The target is a putative lumazine-binding protein from Comamonadaceae.

Target sequence: MRQDNIRGEVIGNLPAAVERYFQLMYDCDVAQFDNVFHPTAQLHGFTDDALVVWPTSAYREILATRISPMNSGAPREQEILLIDVVSSRQAMVKVRVRINQKVFVDHLGYLRTDEGWRITSKAFHLEGSAP

Starting binder, a 78-residue minibinder: RKLMAEWSVEEFTRELRILARELKEKLENHGDRMTEESRREAEELLREARRVLREGSDDKKLLKDLVVWTYQAINPWN

Predicted structure:
Amino acid sequence: MRQDNIRGEVIGNLPAAVERYFQLMYDCDVAQFDNVFHPTAQLHGFTDDALVVWPTSAYREILATRISPMNSGAPREQEILLIDVVSSRQAMVKVRVRINQKVFVDHLGYLRTDEGWRITSKAFHLEGSAP
Amino acid sequence: RKLMAEWSVEEFTRELRILARELKEKLENHGDRMTEESRREAEELLREARRVLREGSDDKKLLKDLVVWTYQAINPWN
């Protein structure tokens, strides 16, 4: 089963990287920010009808000042909707994550360096309110 | 930073008053750029927050929920 072993090596610790993203979304512990996002990452999304673009410095501050789901006592709800592996160094992951009363769908662009898998692009979409 | 579980009724009420003013300002200045659903939700939330502030409340859960919901209506992003 050499192909199965090689595929396992290709995706490696990608699931753990996604779990680090989910943990950061839940607790907003910015001490872990650089373990989740590459320093060059950019985030895009719509706030209502306006497109926003944030470099990591801006998003770090957003998380640092956010009322986290952990702090508010909101339910922790998250799931992986799709993993699209291109190579041992590149993947796209689509996730759904609850942040307090709202639910978002994110496209997470991952690249793998010697320091591991980190997000280099994130696009968020407000899906709606949590039930 | 103080965890919300440790906040008093007075601290929740003060924060809700601040956030309600911010939400009102958003609706007045940017309401035409919100989706109809988001605007209606924010208006209903503002109405409820103002009622609770006017009448007073010692229900920490209600106050916390209003603080979190009002904050997120102002900041609807991930």

All structures and binding effects described here are computed, not measured.

The first design is K26Y+Y71L+W77M. In the starting binder, Lys26 forms a salt bridge with target Asp48, Tyr71 rests against target Arg66 and Ile67, and Trp77 contacts target Thr47, Trp54 and Phe124. Introduced together, these replacements are a large setback for predicted binding. The model finds no convincing placement for the binder, perhaps because a charge pair and aromatic packing disappear at once. The starting binder remains the parent sequence.

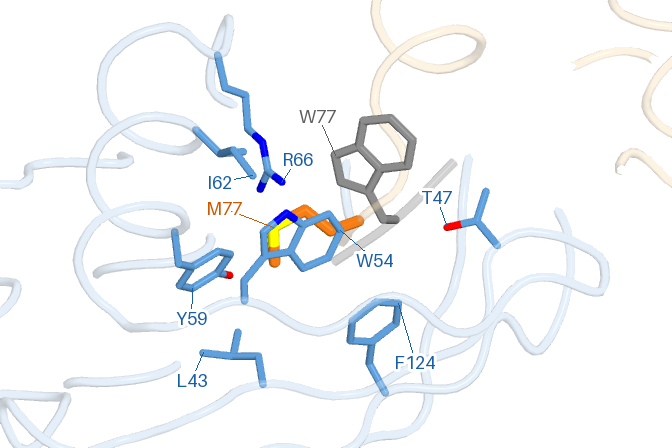
W77M near target Trp54, Tyr59 and Phe124; in close-ups, old side chains are gray, new ones orange and target residues blue. The close-ups each come from a single predicted structure, whose polar contacts are dashed; only those that persist from model to model count as bonds in the text.

Next is W69Q+Q72F+N78F. In the binder's third helix, Trp69 touches target Gln101 and Gln72 hydrogen-bonds to the target backbone at Ile99, Gln101 and Lys102. The terminal Asn78 bonds to target Tyr21, Arg66 and Asp106. Judged against the parent sequence, this design confers greatly diminished predicted binding. No reliable complex emerges. Phenylalanine cannot make the side-chain hydrogen bonds of either amide, which may contribute.

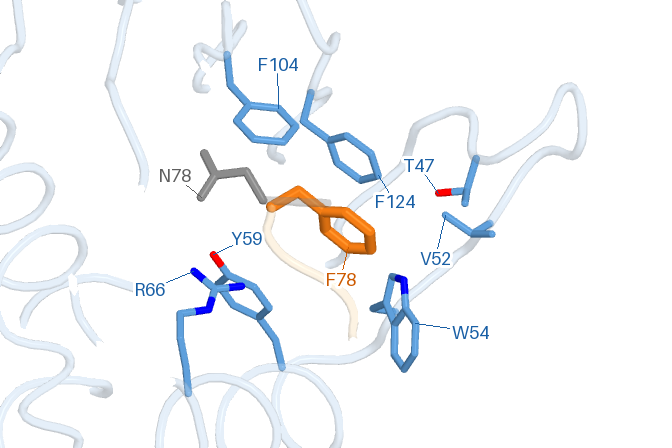
N78F with target Trp54, Tyr59, Arg66 and Phe124.

In L3Q+R33K+N78Q, binder Leu3 only grazes target Asn71, Arg33 grazes target Asp48 and Asp49, and Asn78 holds the polar contacts just described. With these replacements on the binder, predicted binding is down against the parent sequence. Gln3 and Lys33 stay peripheral. Gln78 still bonds to target Tyr21 and Asp106 but reaches Arg66 only through its backbone, and the binder's Lys26 salt bridge is lost. The longer amide may shift the fit.

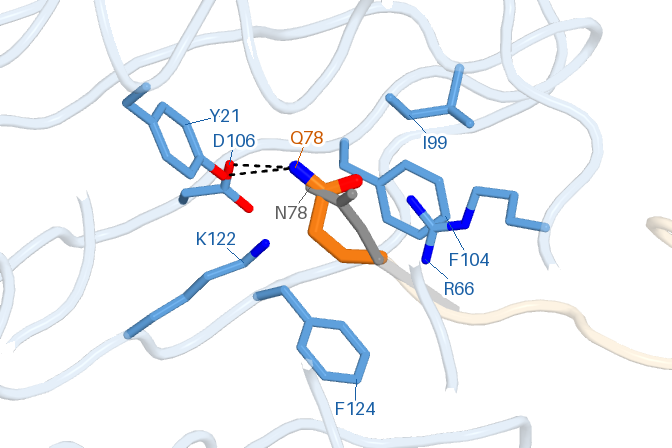
N78Q with target Tyr21, Arg66, Phe104 and Asp106.

Here R1Y+R33M+S38I is examined. Binder Arg1 hydrogen-bonds to the backbone of target Ala64, while Arg33 and Ser38 lie just within reach of target Asp48. Modelled binding is diminished by the change. Tyr1 has no lasting contact, and Met33 and Ile38 merely brush the target. Losing the Arg1 bond and setting nonpolar groups beside an acidic loop are both plausible costs.

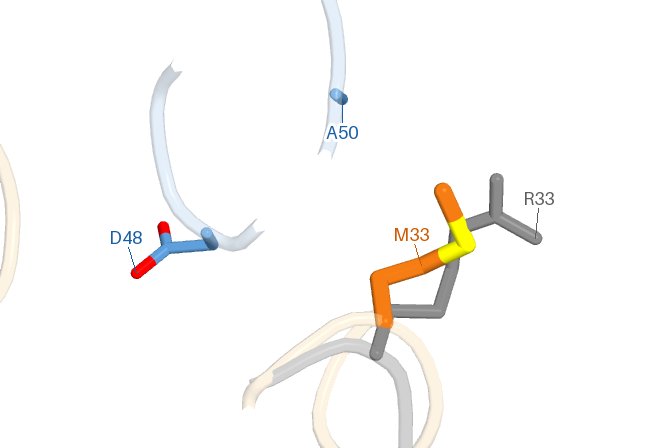
R33M beside target Asp48 and Ala50.

L3P+D65N+W69G alters binder Leu3, at the fringe near target Asn71, along with Asp65, which has no stable contact, and Trp69, which lies against target Gln101. Predicted binding improves, and this becomes the parent sequence. Asn65 makes a hydrogen bond involving backbone with target Gln101, which Gly69 now scarcely touches. Pro3 remains marginal, and binder Val68 loses contact with target Ser72. Removing a bulky ring and a charge may let the third helix settle better against this target loop, though the effects cannot be separated.

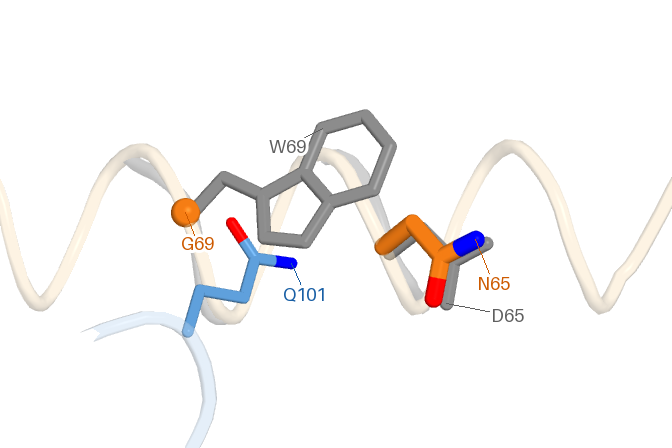
W69G and D65N with target Gln101.

The next design is P3V+P76E+N78K. Binder Pro3 skims target Asn71, Pro76 skims target Thr47, Asp48 and Phe104, and Asn78 bonds to target Tyr21, Arg66 and Asp106 while packing against Ile99, Phe104 and Phe124. The combination is a major setback for computed binding. Lys78 gives up that network and touches only target Ile62, while Glu76 comes close to the like-charged target Asp48. Both charges probably suit their surroundings poorly.

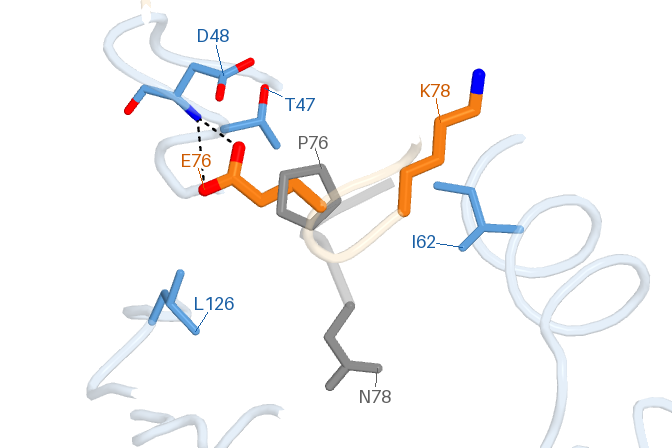
N78K and P76E with target Thr47, Asp48 and Ile62, the earlier binder overlaid on the new pose.

In W7M+Y71D+N75F, binder Trp7 and Asn75 have no persistent target contacts. Tyr71 covers target Arg66 and Ile67 and, in the current parent sequence, bonds to the backbone of target Thr65. Judged against that parent, the design confers improved predicted binding and is carried forward. Asp71 keeps only the Ile67 contact, and Met7 and Phe75 remain unengaged. Elsewhere, binder Met4 gains packing with target Ile67 and Glu41 a hydrogen bond to target Ser129. The local contacts do not explain the gain.

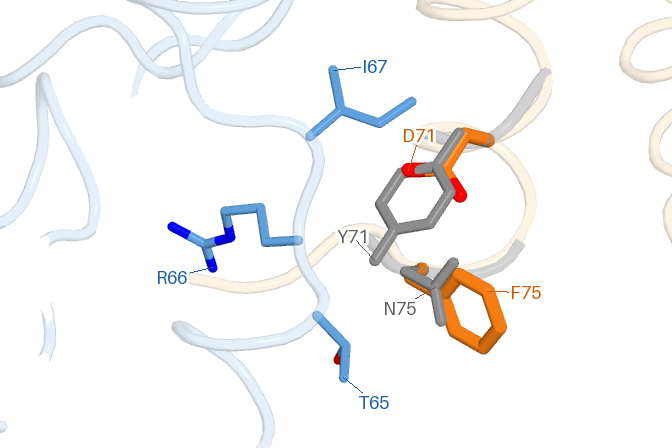
Y71D and N75F with target Thr65, Arg66 and Ile67.

S8E+W77V+N78L replaces binder Ser8, which has no steady partner, and both final residues. Trp77 lies against target Thr47, Trp54 and Phe124, and Asn78 makes its bonds to target Tyr21, Arg66 and Asp106. Computed binding is up, and this design becomes the parent sequence.

Leu78 now packs among target Leu43, Trp54, Tyr59 and Phe124, partly where Trp77 was, and Val77 takes up target Ile99, Lys102 and Phe104. Backbone hydrogen bonds hold this tail to target Tyr59 and Arg66. Glu8 stays unengaged. Binder Lys2 and Met4 gain backbone bonds with target Asn71, as does Thr35 with target Asp48, while the salt bridges of binder Lys26 and Glu41 vanish. The likely benefit is a paired rearrangement that fits aliphatic side chains into a largely aromatic pocket.

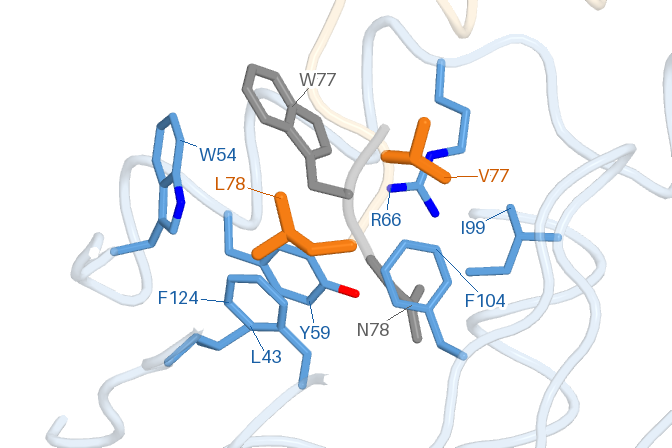
N78L and W77V with target Leu43, Trp54, Tyr59, Ile99, Phe104 and Phe124.

Here R1H+Q72N+L78I is examined. Binder Arg1 bonds to the backbone of target Thr65, Gln72 bonds to that of target Ile99 and Gln101, and Leu78 occupies the pocket. Predicted binding is sharply diminished. His1 disengages, and Asn72 bonds to target Asn100 and Lys102 instead. Ile78 gains target Phe104 but misses Leu43, and the binder's new backbone bonds to target Asn71 and Asp48 disappear. A shorter amide and earlier side-chain branching may both cost reach.

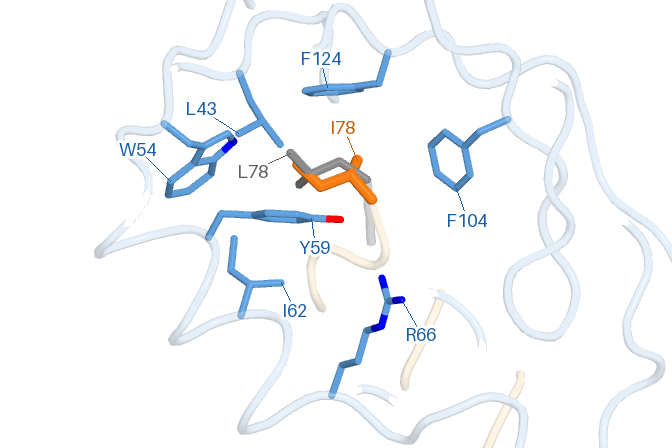
L78I with target Leu43, Trp54, Tyr59, Phe104 and Phe124.

D71Y+Q72N+L78P changes binder Asp71, which touches target Ile67, together with the backbone-binding Gln72 and the pocket residue Leu78. Modelled binding deteriorates greatly. Tyr71 recovers its earlier contacts and the binder's old salt bridges return, but Asn72 bonds only to target Gln101, and Pro78 loses packing with target Leu43 and Tyr59. Recovered contacts around the edge apparently do not make up for a poorer fit at the center.

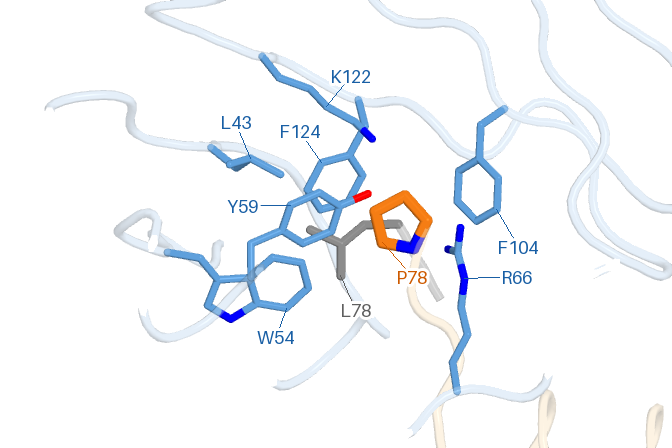
L78P with target Leu43, Trp54, Tyr59, Lys122 and Phe124.

In K64T+N65L+L78W, binder Lys64 bonds to the backbone of target Ser72, Asn65 has its backbone bond with target Gln101, and Leu78 reaches target Leu43 and Trp54. These replacements are a severe setback for predicted binding. Thr64 hardly reaches Ser72, while Leu65 preserves the Gln101 bond. Trp78 lies against a different set of target residues, including Cys28, Leu63 and Ile99, and binder Thr35 loses its bonds to target Asp48. The indole is probably too large for the leucine's place.

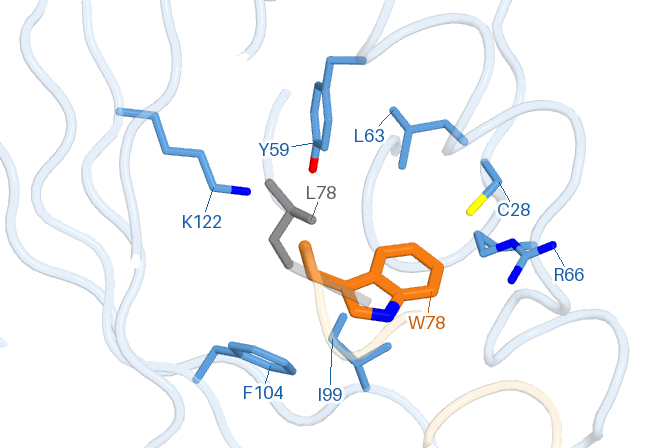
L78W with target Cys28, Leu63, Arg66, Ile99 and Phe104.

Next comes T35I+S38G+K64Y. Binder Thr35, in the loop before the second helix, hydrogen-bonds to target Asp48 and packs against Asp48 and Asp49. Binder Ser38 also bonds to that Asp48, and Lys64 to the backbone of target Ser72. Relative to the parent sequence, the design confers much weaker predicted binding. Its placement on the target is uncertain. Removing both hydroxyls that serve the aspartate is a plausible cause, alongside loss of the lysine.

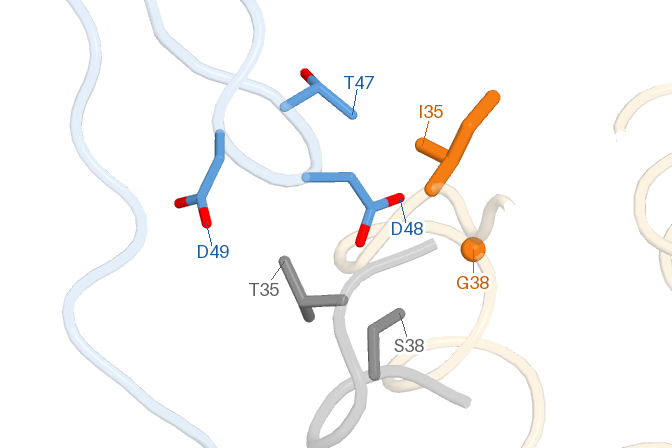
T35I and S38G near target Thr47, Asp48 and Asp49, with the variant overlaid on the earlier pose.

P3L+T35L+V68N involves binder Pro3, at the edge of target Asn71, Thr35, bonded to target Asp48, and Val68, resting on target Asn100. Computed binding is far down against the parent sequence, with no dependable pose. Leucine has no hydroxyl to offer the aspartate, and asparagine makes a small nonpolar contact polar. Either could matter.

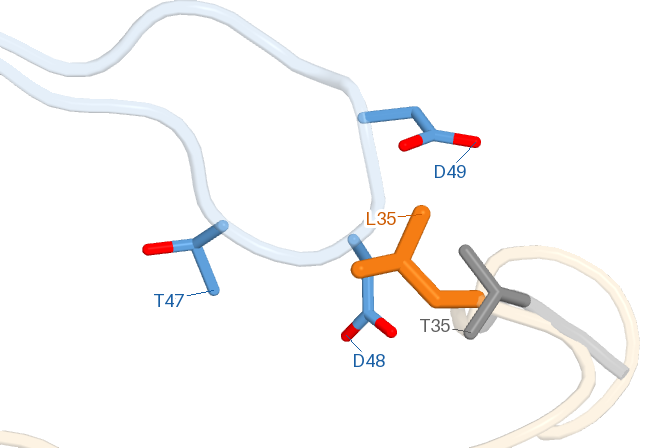
T35L near target Thr47, Asp48 and Asp49, with the variant overlaid on the earlier pose.

Here P3R+V68F+L78K is examined. Binder Pro3 is peripheral, Val68 touches target Asn100, and Leu78 sits among the target's pocket aromatics. Predicted binding is greatly diminished, and the model cannot settle on a complex. Burying a lysine charge there would be costly, and phenylalanine may crowd the space that valine fills.

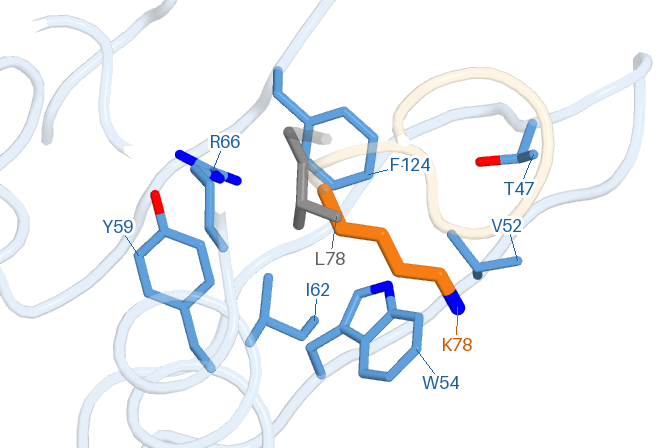
L78K near target Trp54, Tyr59, Arg66 and Phe124, with the variant overlaid on the earlier pose.

T35I+D71K+V77I replaces binder Thr35 at target Asp48, Asp71 at target Ile67, and Val77 against target Ile99, Lys102 and Phe104. Modelled binding deteriorates severely, and no well-defined pose remains. The Thr35 hydroxyl is again absent, and Lys71 could bring positive charge near target Arg66. The effect of the modest enlargement at binder position 77 cannot be read separately.

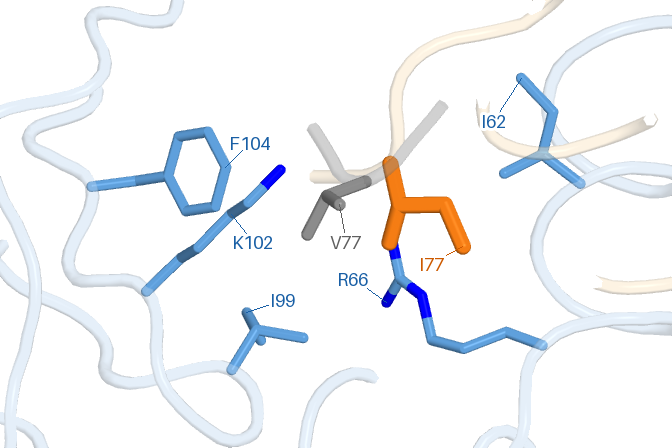
V77I with target Ile99, Lys102 and Phe104.

In Q72N+V77T+L78V, the binder residues concerned are Gln72, bonded to the backbone of target Ile99 and Gln101, and the pocket pair Val77 and Leu78. The design is a large setback for predicted binding. Asn72 retains only a backbone bond with target Lys102, Thr77 packs only against target Phe104, and Val78 falls short of target Leu43. The tail's backbone bonds survive, so shorter or more polar side chains seem to be the problem.

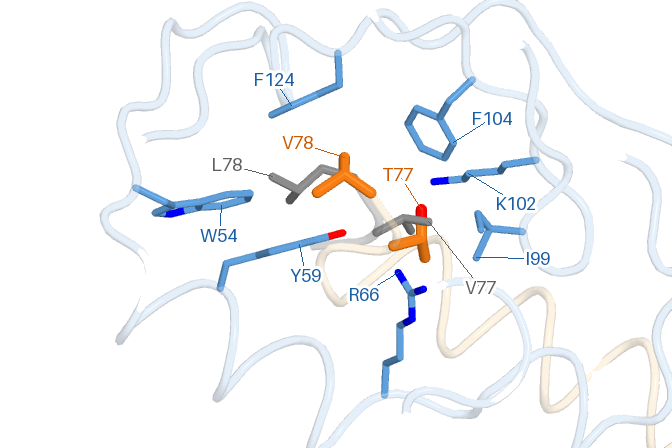
L78V and V77T with target Trp54, Tyr59, Ile99, Phe104 and Phe124.

The next design is K2F+T35D+P76L. Binder Lys2 has a backbone bond with target Asn71, Thr35 engages target Asp48 and Asp49, and Pro76 now packs against target Trp54 and Ile62. Judged against the parent sequence, it confers far poorer predicted binding, without a trustworthy pose. Asp35 would face like charges, and losing the proline may loosen the tail.

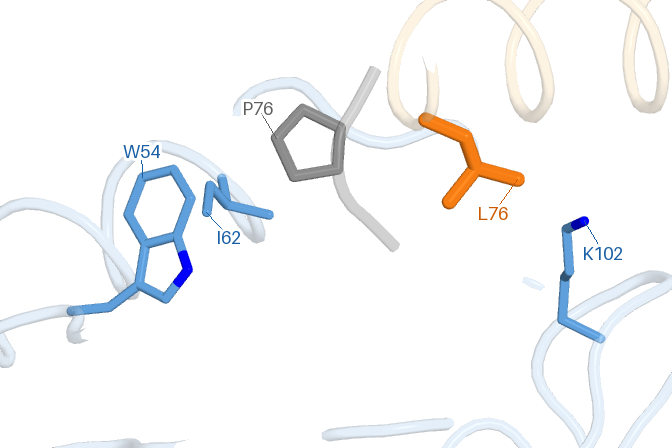
P76L near target Trp54, Ile62 and Lys102, with the variant overlaid on the earlier pose.

M34Q+S38R+L78G changes binder Met34 and Ser38, which respectively pack against and bond to target Asp48, and the pocket-filling Leu78. Computed binding is steeply down. Gln34 keeps its contact and Arg38 forms a salt bridge with target Asp48, but binder Thr35 loses its bonds there. Gly78 retains the backbone bonds to target Tyr59 and Arg66 with none of the packing. An added charge pair seems unable to offset an emptied pocket.

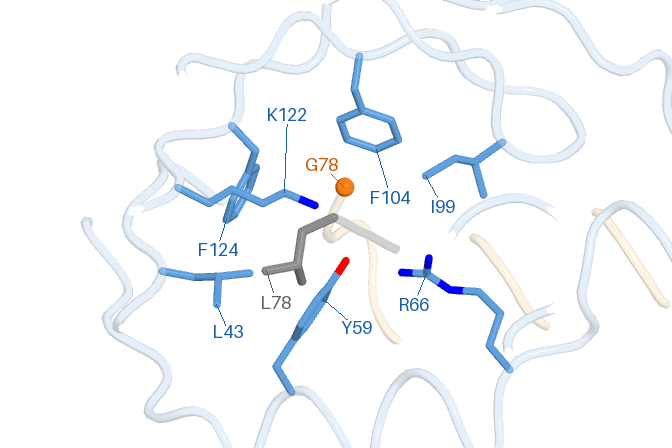
L78G with target Leu43, Tyr59, Arg66 and Phe124.

Here M4Q+V68H+Q72F is examined. Binder Met4 lies against target Ile67, Asn71 and Ser72 and pairs its backbone with that of Asn71. Binder Val68 touches target Asn100, and Gln72 bonds to the target backbone nearby. Predicted binding is greatly diminished, with no credible arrangement of the complex. Loss of the Gln72 amide may combine with poorer packing at binder positions 4 and 68.

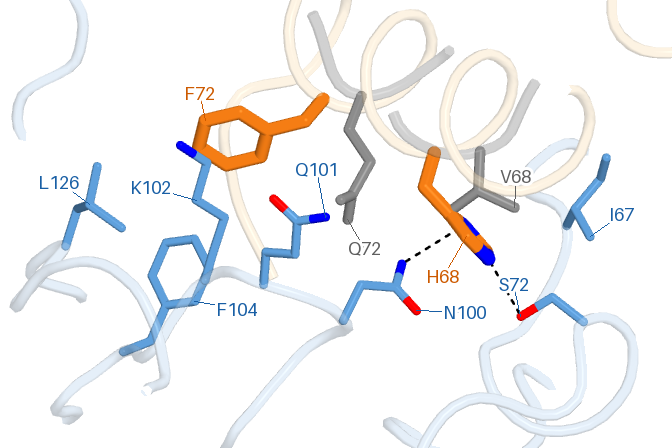
Q72F and V68H with target Ser72, Asn100, Gln101 and Lys102.

The best design overall is the one produced by S8E+W77V+N78L, which differs from the start by L3P+W7M+S8E+D65N+W69G+Y71D+N75F+W77V+N78L. Its predicted binding is far better than that of the starting binder, and its interface is modelled with confidence.

Final binder: RKPMAEMEVEEFTRELRILARELKEKLENHGDRMTEESRREAEELLREARRVLREGSDDKKLLKNLVVGTDQAIFPVL

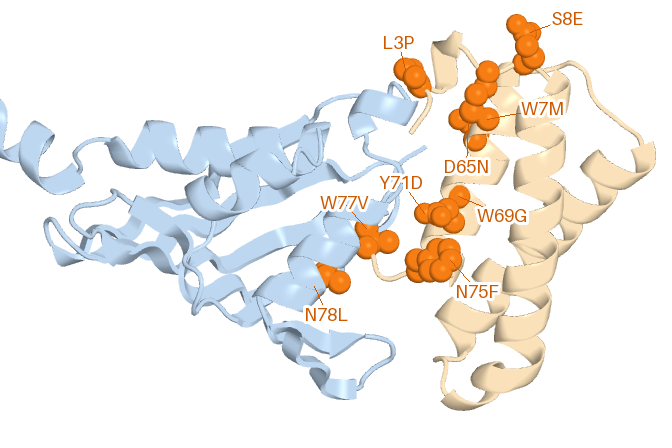
The whole final complex, with the target pale blue, the binder pale orange and side chains that differ from the start as orange spheres.

Because replacements always come in groups, the preferences at single positions are inferences. The predictions favor a compact nonpolar tail on the binder: Pro76 against target Trp54 and Ile62, Val77 against target Ile99 and Phe104, and Leu78 reaching target Leu43 among Trp54, Tyr59 and Phe124. The tail's backbone bonds to target Tyr59 and Arg66. Designs that exchange this leucine for something smaller, bulkier, differently branched or charged all fare much worse in the models.

Around the pocket, the predictions favor binder Gln72, long enough to bond to the target backbone at Ile99 and Gln101, with a small nonpolar Val68 against target Asn100 and Lys64 bonded to target Ser72. They also favor the hydroxyls of binder Thr35 and Ser38 at target Asp48, and an N-terminal loop in which Arg1, Lys2 and Met4 engage the target around Asn71. Large aromatics at binder positions 69, 71 and 77 appear dispensable. The computed results argue against acidic groups near target Asp48, nonpolar residues at binder position 35, a shortened or aromatic residue at binder position 72, and trading pocket packing for salt bridges.